User: The target is the tail tube GTA-gp10-like protein from Hyphomicrobiales.

Target sequence: MSTLSVNGARGEVALRVGGVDLVIAAEIGRLAAVSTALECKSFIDLYQRLLGAEVAATMAAIQHLTVKGDAGQAVQELRLTDFTACKNAFTAALMHHVGEDAGKDAAVKEGETATKKSPSPSETG

Starting minibinder: SVRKALLAEAMRKLERVHRDYKASSDPEERRKLRLKMELFIVIIRAFALDDDPDAIELIEEVKNN

Predicted complex (target, then binder):
């Protein structure tokens, strides 16, 4: 049972790797970090790598997409049996990022707390 | 199954984005929608396997637009 809270409306996804509970999110800055770590040529390349169950891509995604939980420990406990769960979680997170961010930026309204939090969400239709 | 649910959701989203793309005349909006379509195609291909003809047909329809 995970004790980490998951905000599905913001695209957070639960993921358990080995014995480690994580929450991940495919925020644009985190995706950029994964892309850099993997030396991807494009977002298309990045998505293909993440969904292809590559060991290096899976480890990089756990490292950079984790918003809660011990990503470093999770990478150390990653087993072959975890790759399907990782692929599913990455896909759910990516789909929210691409499809659910309806380009909401009235730009002026940066939510509540910080006056500028906008760059995280991607534009969607 | 989780695989089938994710595939169905990706196909639904691709159809929506494709419709929006065809209806838009704004070059910047069309560019963003085109990227989204390409990304959903990657997702669909990752989950459709070789034997999902509806997924293959949708991808071809989108690419021919």
């Amino acid at each position: 049972m995970s004790t980490l809270s998951v905000n599905g409306a913001r695209g957070e996804v639960a993921l358990r790797v080995g014995g480690v509970d994580l929450v991940i999110a495919a925020e644009i800055g985190r995706l950029a970090a994964v892309s850099t770590a993997l030396e991807c040529k494009s977002f298309i390349d990045l998505y293909q790598r993440l969904l292809g169950a590559e060991v290096a891509a899976t480890m990089a995604a756990i490292q950079h997409l984790t918003v809660k939980g011990d990503a470093g420990q999770a990478v150390q406990e990653l087993r072959l049996t975890d790759f399907t769960a990782c692929k599913n979680a990455f896909t759910a997170a990516l789909m929210h990022h691409v499809g659910e961010d309806a380009g909401k930026d009235a730009a002026v309204k940066e939510g509540e707390t910080a006056t500028k939090k906008s760059p995280s969400p991607s534009e969607t239709g | 199954s989780v695989r089938k649910a994710l595939l169905a959701e990706a196909m639904r989203k691709l159809e929506r984005v494709h419709r929006d793309y065809k209806a838009s005349s704004d070059p910047e909006e069309r560019r963003k929608l085109r990227l989204k379509m390409e990304l959903f195609i990657v997702i669909i291909r990752a989950f459709a396997l070789d034997d999902d003809p509806d997924a293959i047909e949708l991808i071809e329809e989108v690419k021919n637009n």

Advisor: Every structure and binding outcome here is a computed prediction, not a measurement.

User: What happens with L6A, K13Y and A46P?

Advisor: Computed binding drops sharply, with no reliable pose. In the binder's first helix, Leu6 rests against the target's Asn88, Thr91, Ala92 and Met95, while Lys13 only grazes Met95. Ala46, in its second helix, meets the target's Leu51 and makes a backbone hydrogen bond to Lys87. Alanine covers less than leucine and proline distorts helices, so either could contribute.

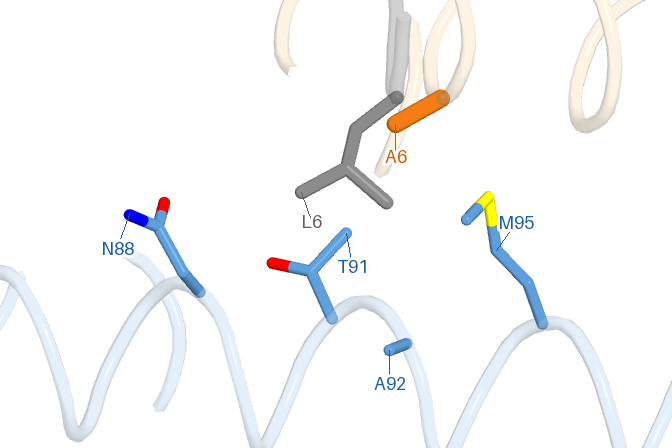
L6A beside the target's Asn88, Thr91, Ala92 and Met95, with the old side chain gray, the new one orange and target residues blue. The close-ups each come from a single predicted structure, whose polar contacts are dashed; the text counts only contacts that most of the models share.

User: What about A10P, L33M and F40M?

Advisor: They come out far behind in the prediction, without a dependable placement. The binder's Phe40 lies on the target's Met95 and Val98, Ala10 skims Met95, and Leu33 has no stable contact. A mid-helix proline or the loss of the ring could be responsible.

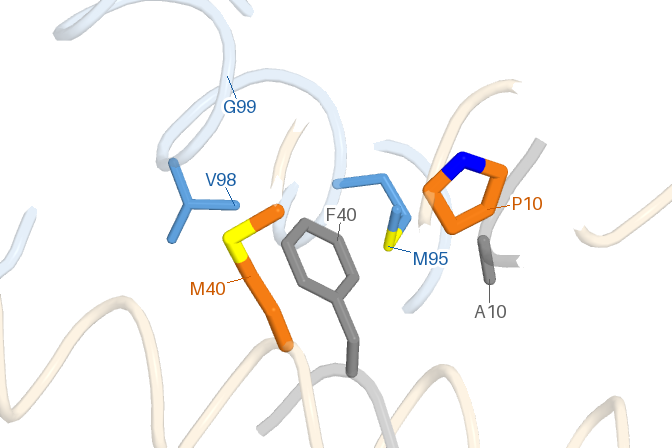
F40M and A10P with the target's Met95, Val98 and Gly99.

User: And E38P with A46G?

Advisor: The modelled interaction gets weaker. Binder position 38 still brushes the target's Ile44. Gly46 keeps the backbone bond to Lys87 but, lacking a methyl group, loses Leu51. The pose moves, separating the binder's Leu39 from the target's Phe43, and the binder's Ile43 from Tyr47. Both changes may loosen the second helix.

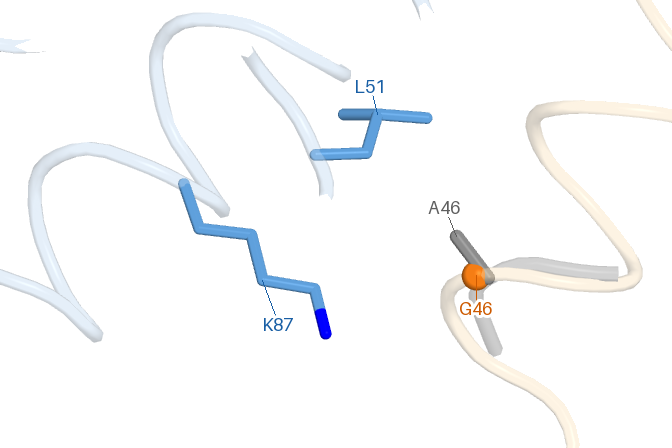
A46G with the target's Leu51 and Lys87.

User: How do R16Y and L39I fare?

Advisor: The pair ranks lower in the prediction. Binder position 16 makes no steady contact either way. Leu39 nestles among the target's Phe43, Ile44, Tyr47 and Val98, but isoleucine holds only the last two. The binder shifts, and its Ile43 loses Tyr47. Branching nearer the backbone probably fits this hydrophobic patch less well.

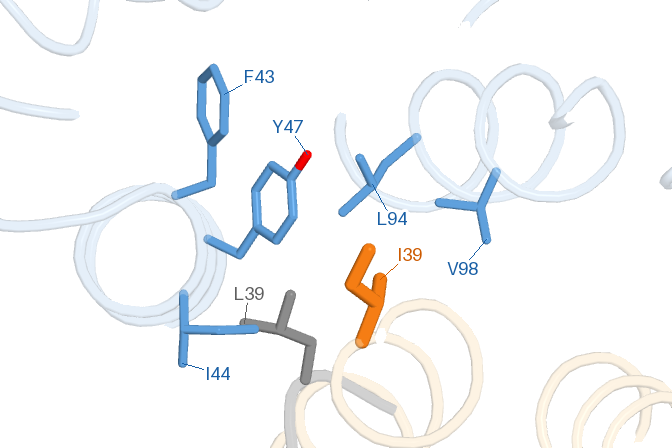
L39I among the target's Phe43, Ile44, Tyr47, Leu94 and Val98.

User: What do L6S, K13Q, L39F and I43N do?

Advisor: Computed binding goes far down, and the pose is uncertain. The binder's Ile43 normally touches the target's Tyr47 and Leu51. Making it and Leu6 polar removes hydrophobic surface, while phenylalanine may crowd position 39. No single change can be blamed.

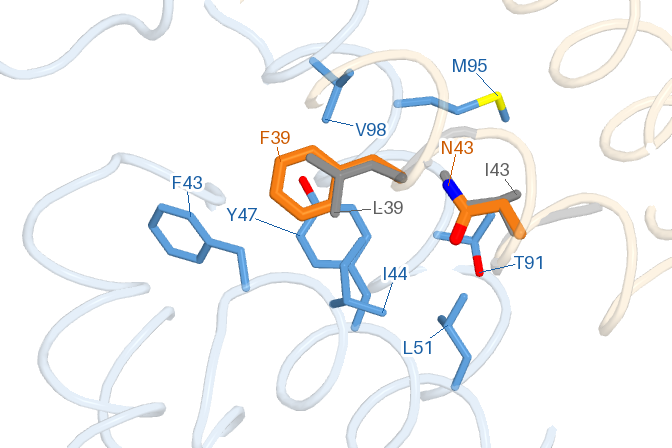
L39F and I43N laid onto the earlier pose, near the target's Phe43, Ile44, Tyr47 and Leu51.

User: How about L6T, L33Q, K36L and A46Y?

Advisor: The modelled interaction is much weaker, with no trustworthy arrangement. The binder's Lys36 had leaned on the target's Val98. Tyrosine may be too bulky where Ala46 meets Leu51, and threonine may cover less than Leu6 did.

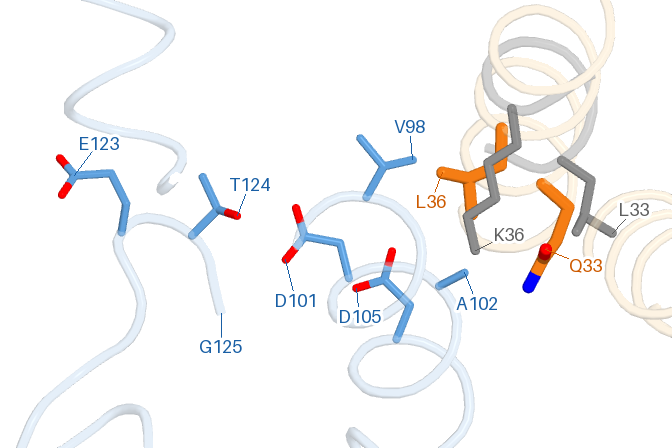
K36L and L33Q with target residues including Val98, Asp101 and Ala102.

User: And D20S, K32N, L39I and F40Q?

Advisor: This set ranks far lower, and the prediction cannot place it reliably. The binder's Asp20 and Lys32 had no steady partners. L39I repeats a change from round 4, and polar glutamine plausibly suits the target's Met95 and Val98 less than Phe40 does.

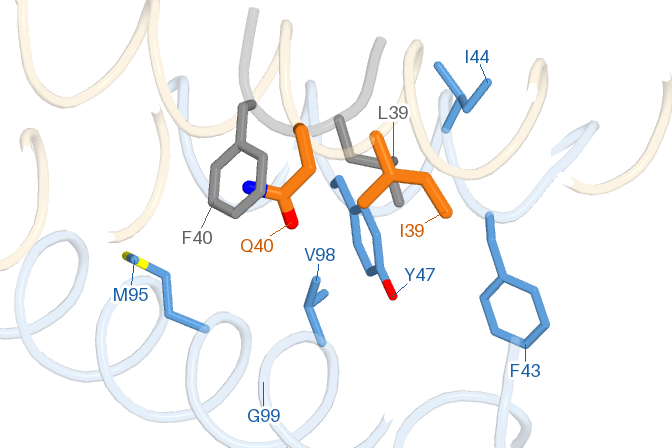
L39I and F40Q near the target's Phe43, Tyr47, Met95 and Val98.

User: What comes of A10K and K36Y?

Advisor: Computed binding falls steeply, leaving no clear pose. Binder position 10 gains a long charged chain near the target's Met95, and position 36 a rigid ring beside Val98. Either might crowd the interface.

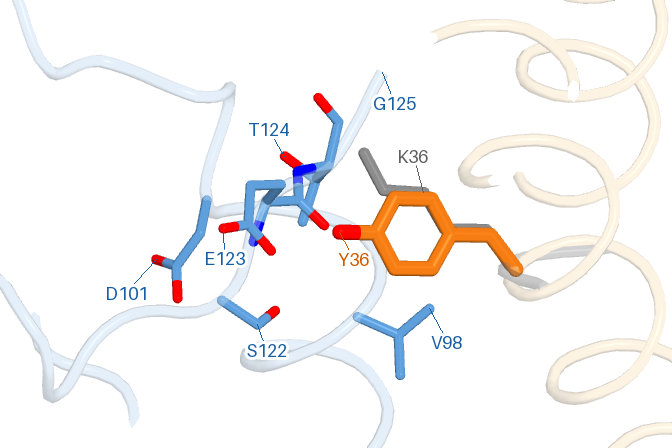
K36Y laid onto the earlier pose, near the target's Val98 and Asp101.

User: What about K36S with F40S?

Advisor: They finish well behind in the prediction, with no convincing complex. Both original binder side chains touch the target's Val98, and Phe40 also covers Met95. Serines are probably too short and polar to replace them.

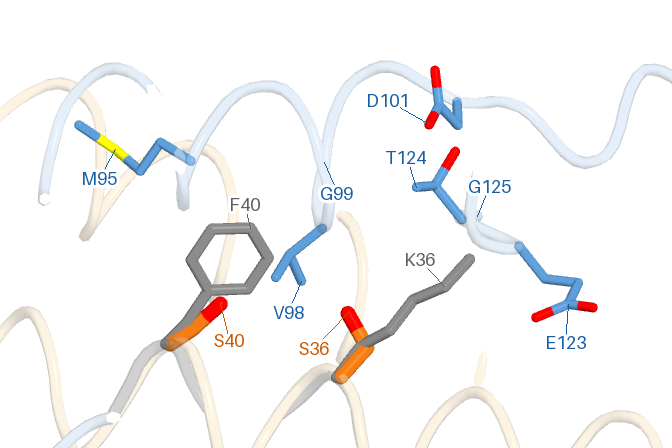
K36S and F40S laid onto the earlier pose, near the target's Met95, Val98 and Asp101.

User: And A10S, K36Q, F40Y and V42M?

Advisor: The modelled interaction weakens greatly, and the placement is unreliable. The binder's Val42 sat against the target's Tyr47 and Gln48, where methionine needs more room. The other changes all border Met95 or Val98, so the cause is unresolved.

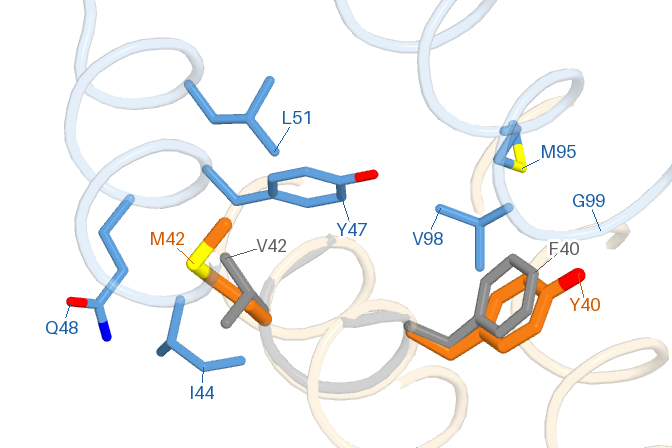
F40Y and V42M laid onto the earlier pose, near the target's Tyr47, Gln48, Met95 and Val98.

User: What follows from L6M, E9D, A10H and F40Y?

Advisor: Computed binding goes down heavily, with no settled pose. All four original binder residues touch the target's Met95, Ala10 only lightly. Shortening Glu9 while enlarging Ala10 may spoil the fit around it.

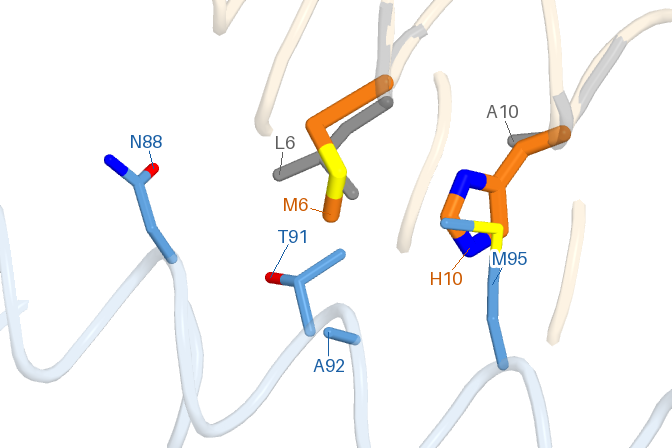
L6M and A10H laid onto the earlier pose, beside the target's Asn88, Thr91, Ala92 and Met95.

User: How do L33H and V42T compare?

Advisor: They come out behind in the prediction. Binder position 33 still has no steady partner. Where Val42 pressed against the target's Tyr47 and Gln48, threonine merely brushes them, along with Ile44 and Leu51. The binder's Leu39 also loses Phe43. Threonine swaps a methyl for a hydroxyl, suggesting this spot prefers a nonpolar group.

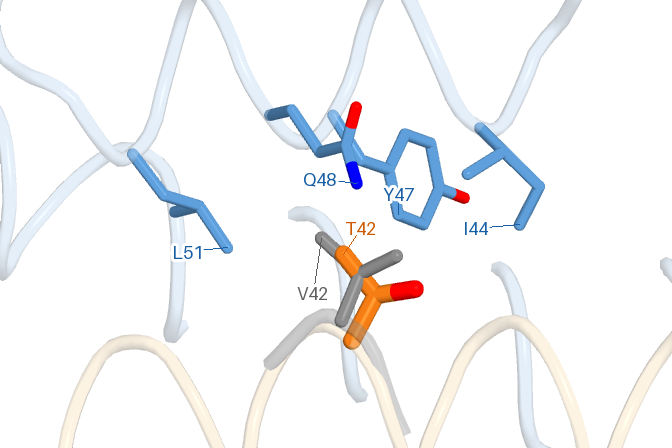
V42T with the target's Ile44, Tyr47, Gln48 and Leu51.

User: And L6K, L39M and F40Y?

Advisor: The variant ranks much lower, with no credible predicted pose. Lysine brings charge where the binder's Leu6 met the target's Ala92 and Met95, and methionine may fill Leu39's patch differently. Their effects cannot be separated from that of F40Y.

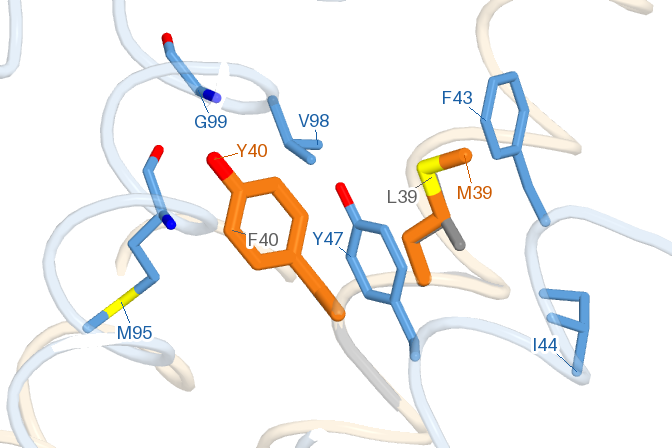
L39M and F40Y laid onto the earlier pose, near the target's Phe43, Tyr47, Met95 and Val98.

User: What about E28K and D50P?

Advisor: Computed binding goes up, and this variant replaces the start as the running best. The pose shifts, but neither binder position touches the target steadily before or after, so contacts don't explain the gain. Pro50 might stiffen its loop, and both changes make the binder less negative.

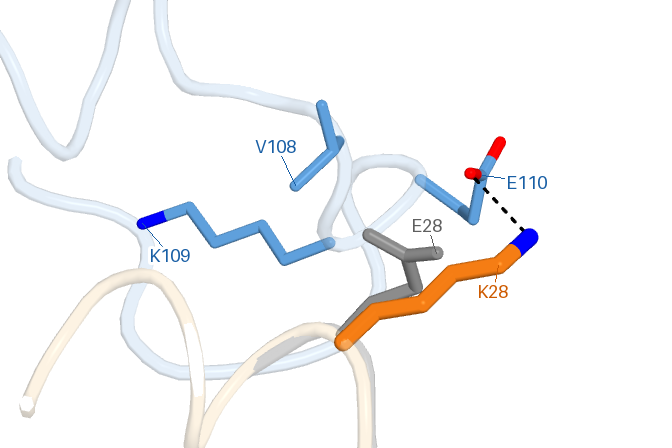
E28K near the target's Val108, Lys109 and Glu110, with the old binder laid onto the new pose.

User: What do K32V, F40Y and F47H do on that background?

Advisor: The modelled interaction gets much stronger, and all three join the running best. The binder's Phe47 touched the target's Lys87, Asn88 and Thr91. Histidine gives up Asn88 but keeps the others and hydrogen-bonds to Thr91, plausibly suiting this polar patch. Tyr40 retains Met95 and Val98. As the pose adjusts, binder position 32 loses the target's Ala106 and Ala107, and the binder's Leu35 loses Ile44. No change is isolated, though F40Y, present in three earlier setbacks, is evidently tolerated here.

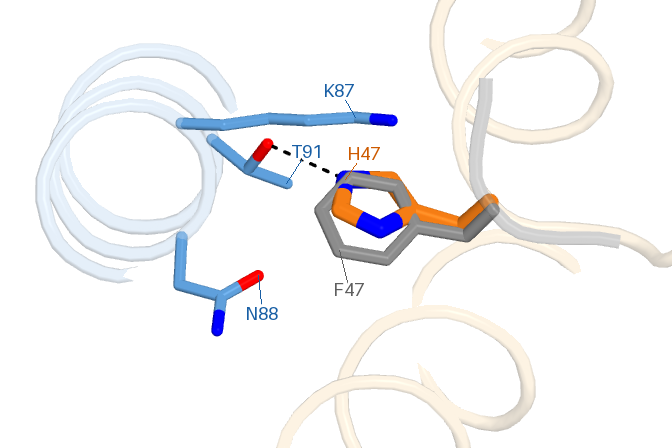
F47H with the target's Lys87, Asn88 and Thr91.

User: And E38K, R45E, P53Y and N64R?

Advisor: They come out ahead in the prediction and are carried into the running best. The binder's Glu38 lay against the target's Ile44, which lysine only skims. Position 45 and third-helix positions 53 and 64 have no steady contacts either way. The pose moves, and the binder's Leu6 loses Ala92. These contacts don't account for the improvement.

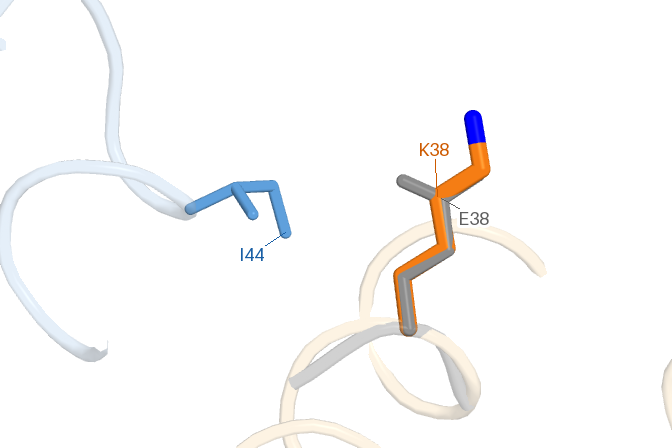
E38K beside the target's Ile44, with the old binder laid onto the new pose.

User: Which design is best overall?

Advisor: The one combining rounds 14, 15 and 16, which ranks far above the start and has a confidently predicted interface.

Final sequence: SVRKALLAEAMRKLERVHRDYKASSDPKERRVLRLKMKLYIVIIEAHALPDDYDAIELIEEVKRN

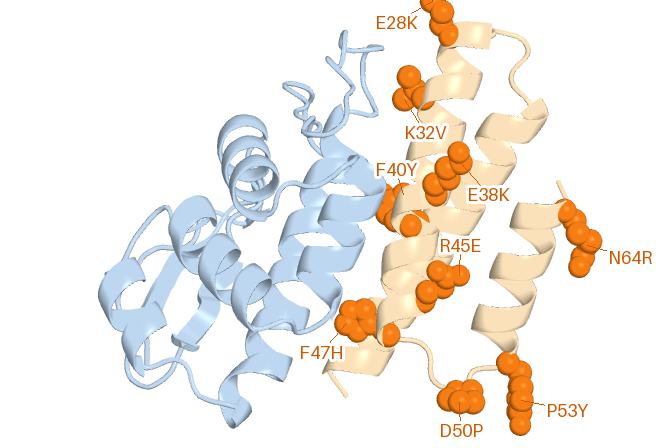
The final complex, with the target pale blue, the binder pale orange and side chains that differ from the start as orange spheres.

User: What does this target want from a binder?

Advisor: The predictions favor a hydrophobic face on the binder's second helix. Leu39 meets the target's Phe43, Ile44, Tyr47 and Val98, nonpolar Val42 meets Tyr47 and Gln48, and Ile43 meets Tyr47, Leu51 and Met95. Small Ala46 fits beside Leu51 and bonds through its backbone to Lys87.

Around that core, they favor a ring at binder position 40 against the target's Val98, His47 hydrogen-bonding to Thr91, and long Lys36 reaching Asp101 and bonding to Val98's backbone. From the binder's first helix, Val2, Leu6 and Glu9 cover the stretch around Asn88, Thr91 and Met95.

They disfavor proline within the two contact helices, small or polar replacements for the hydrophobic core, isoleucine at binder position 39, and extra bulk at 10 or 46. Because every round combines changes, these remain inferences from groups.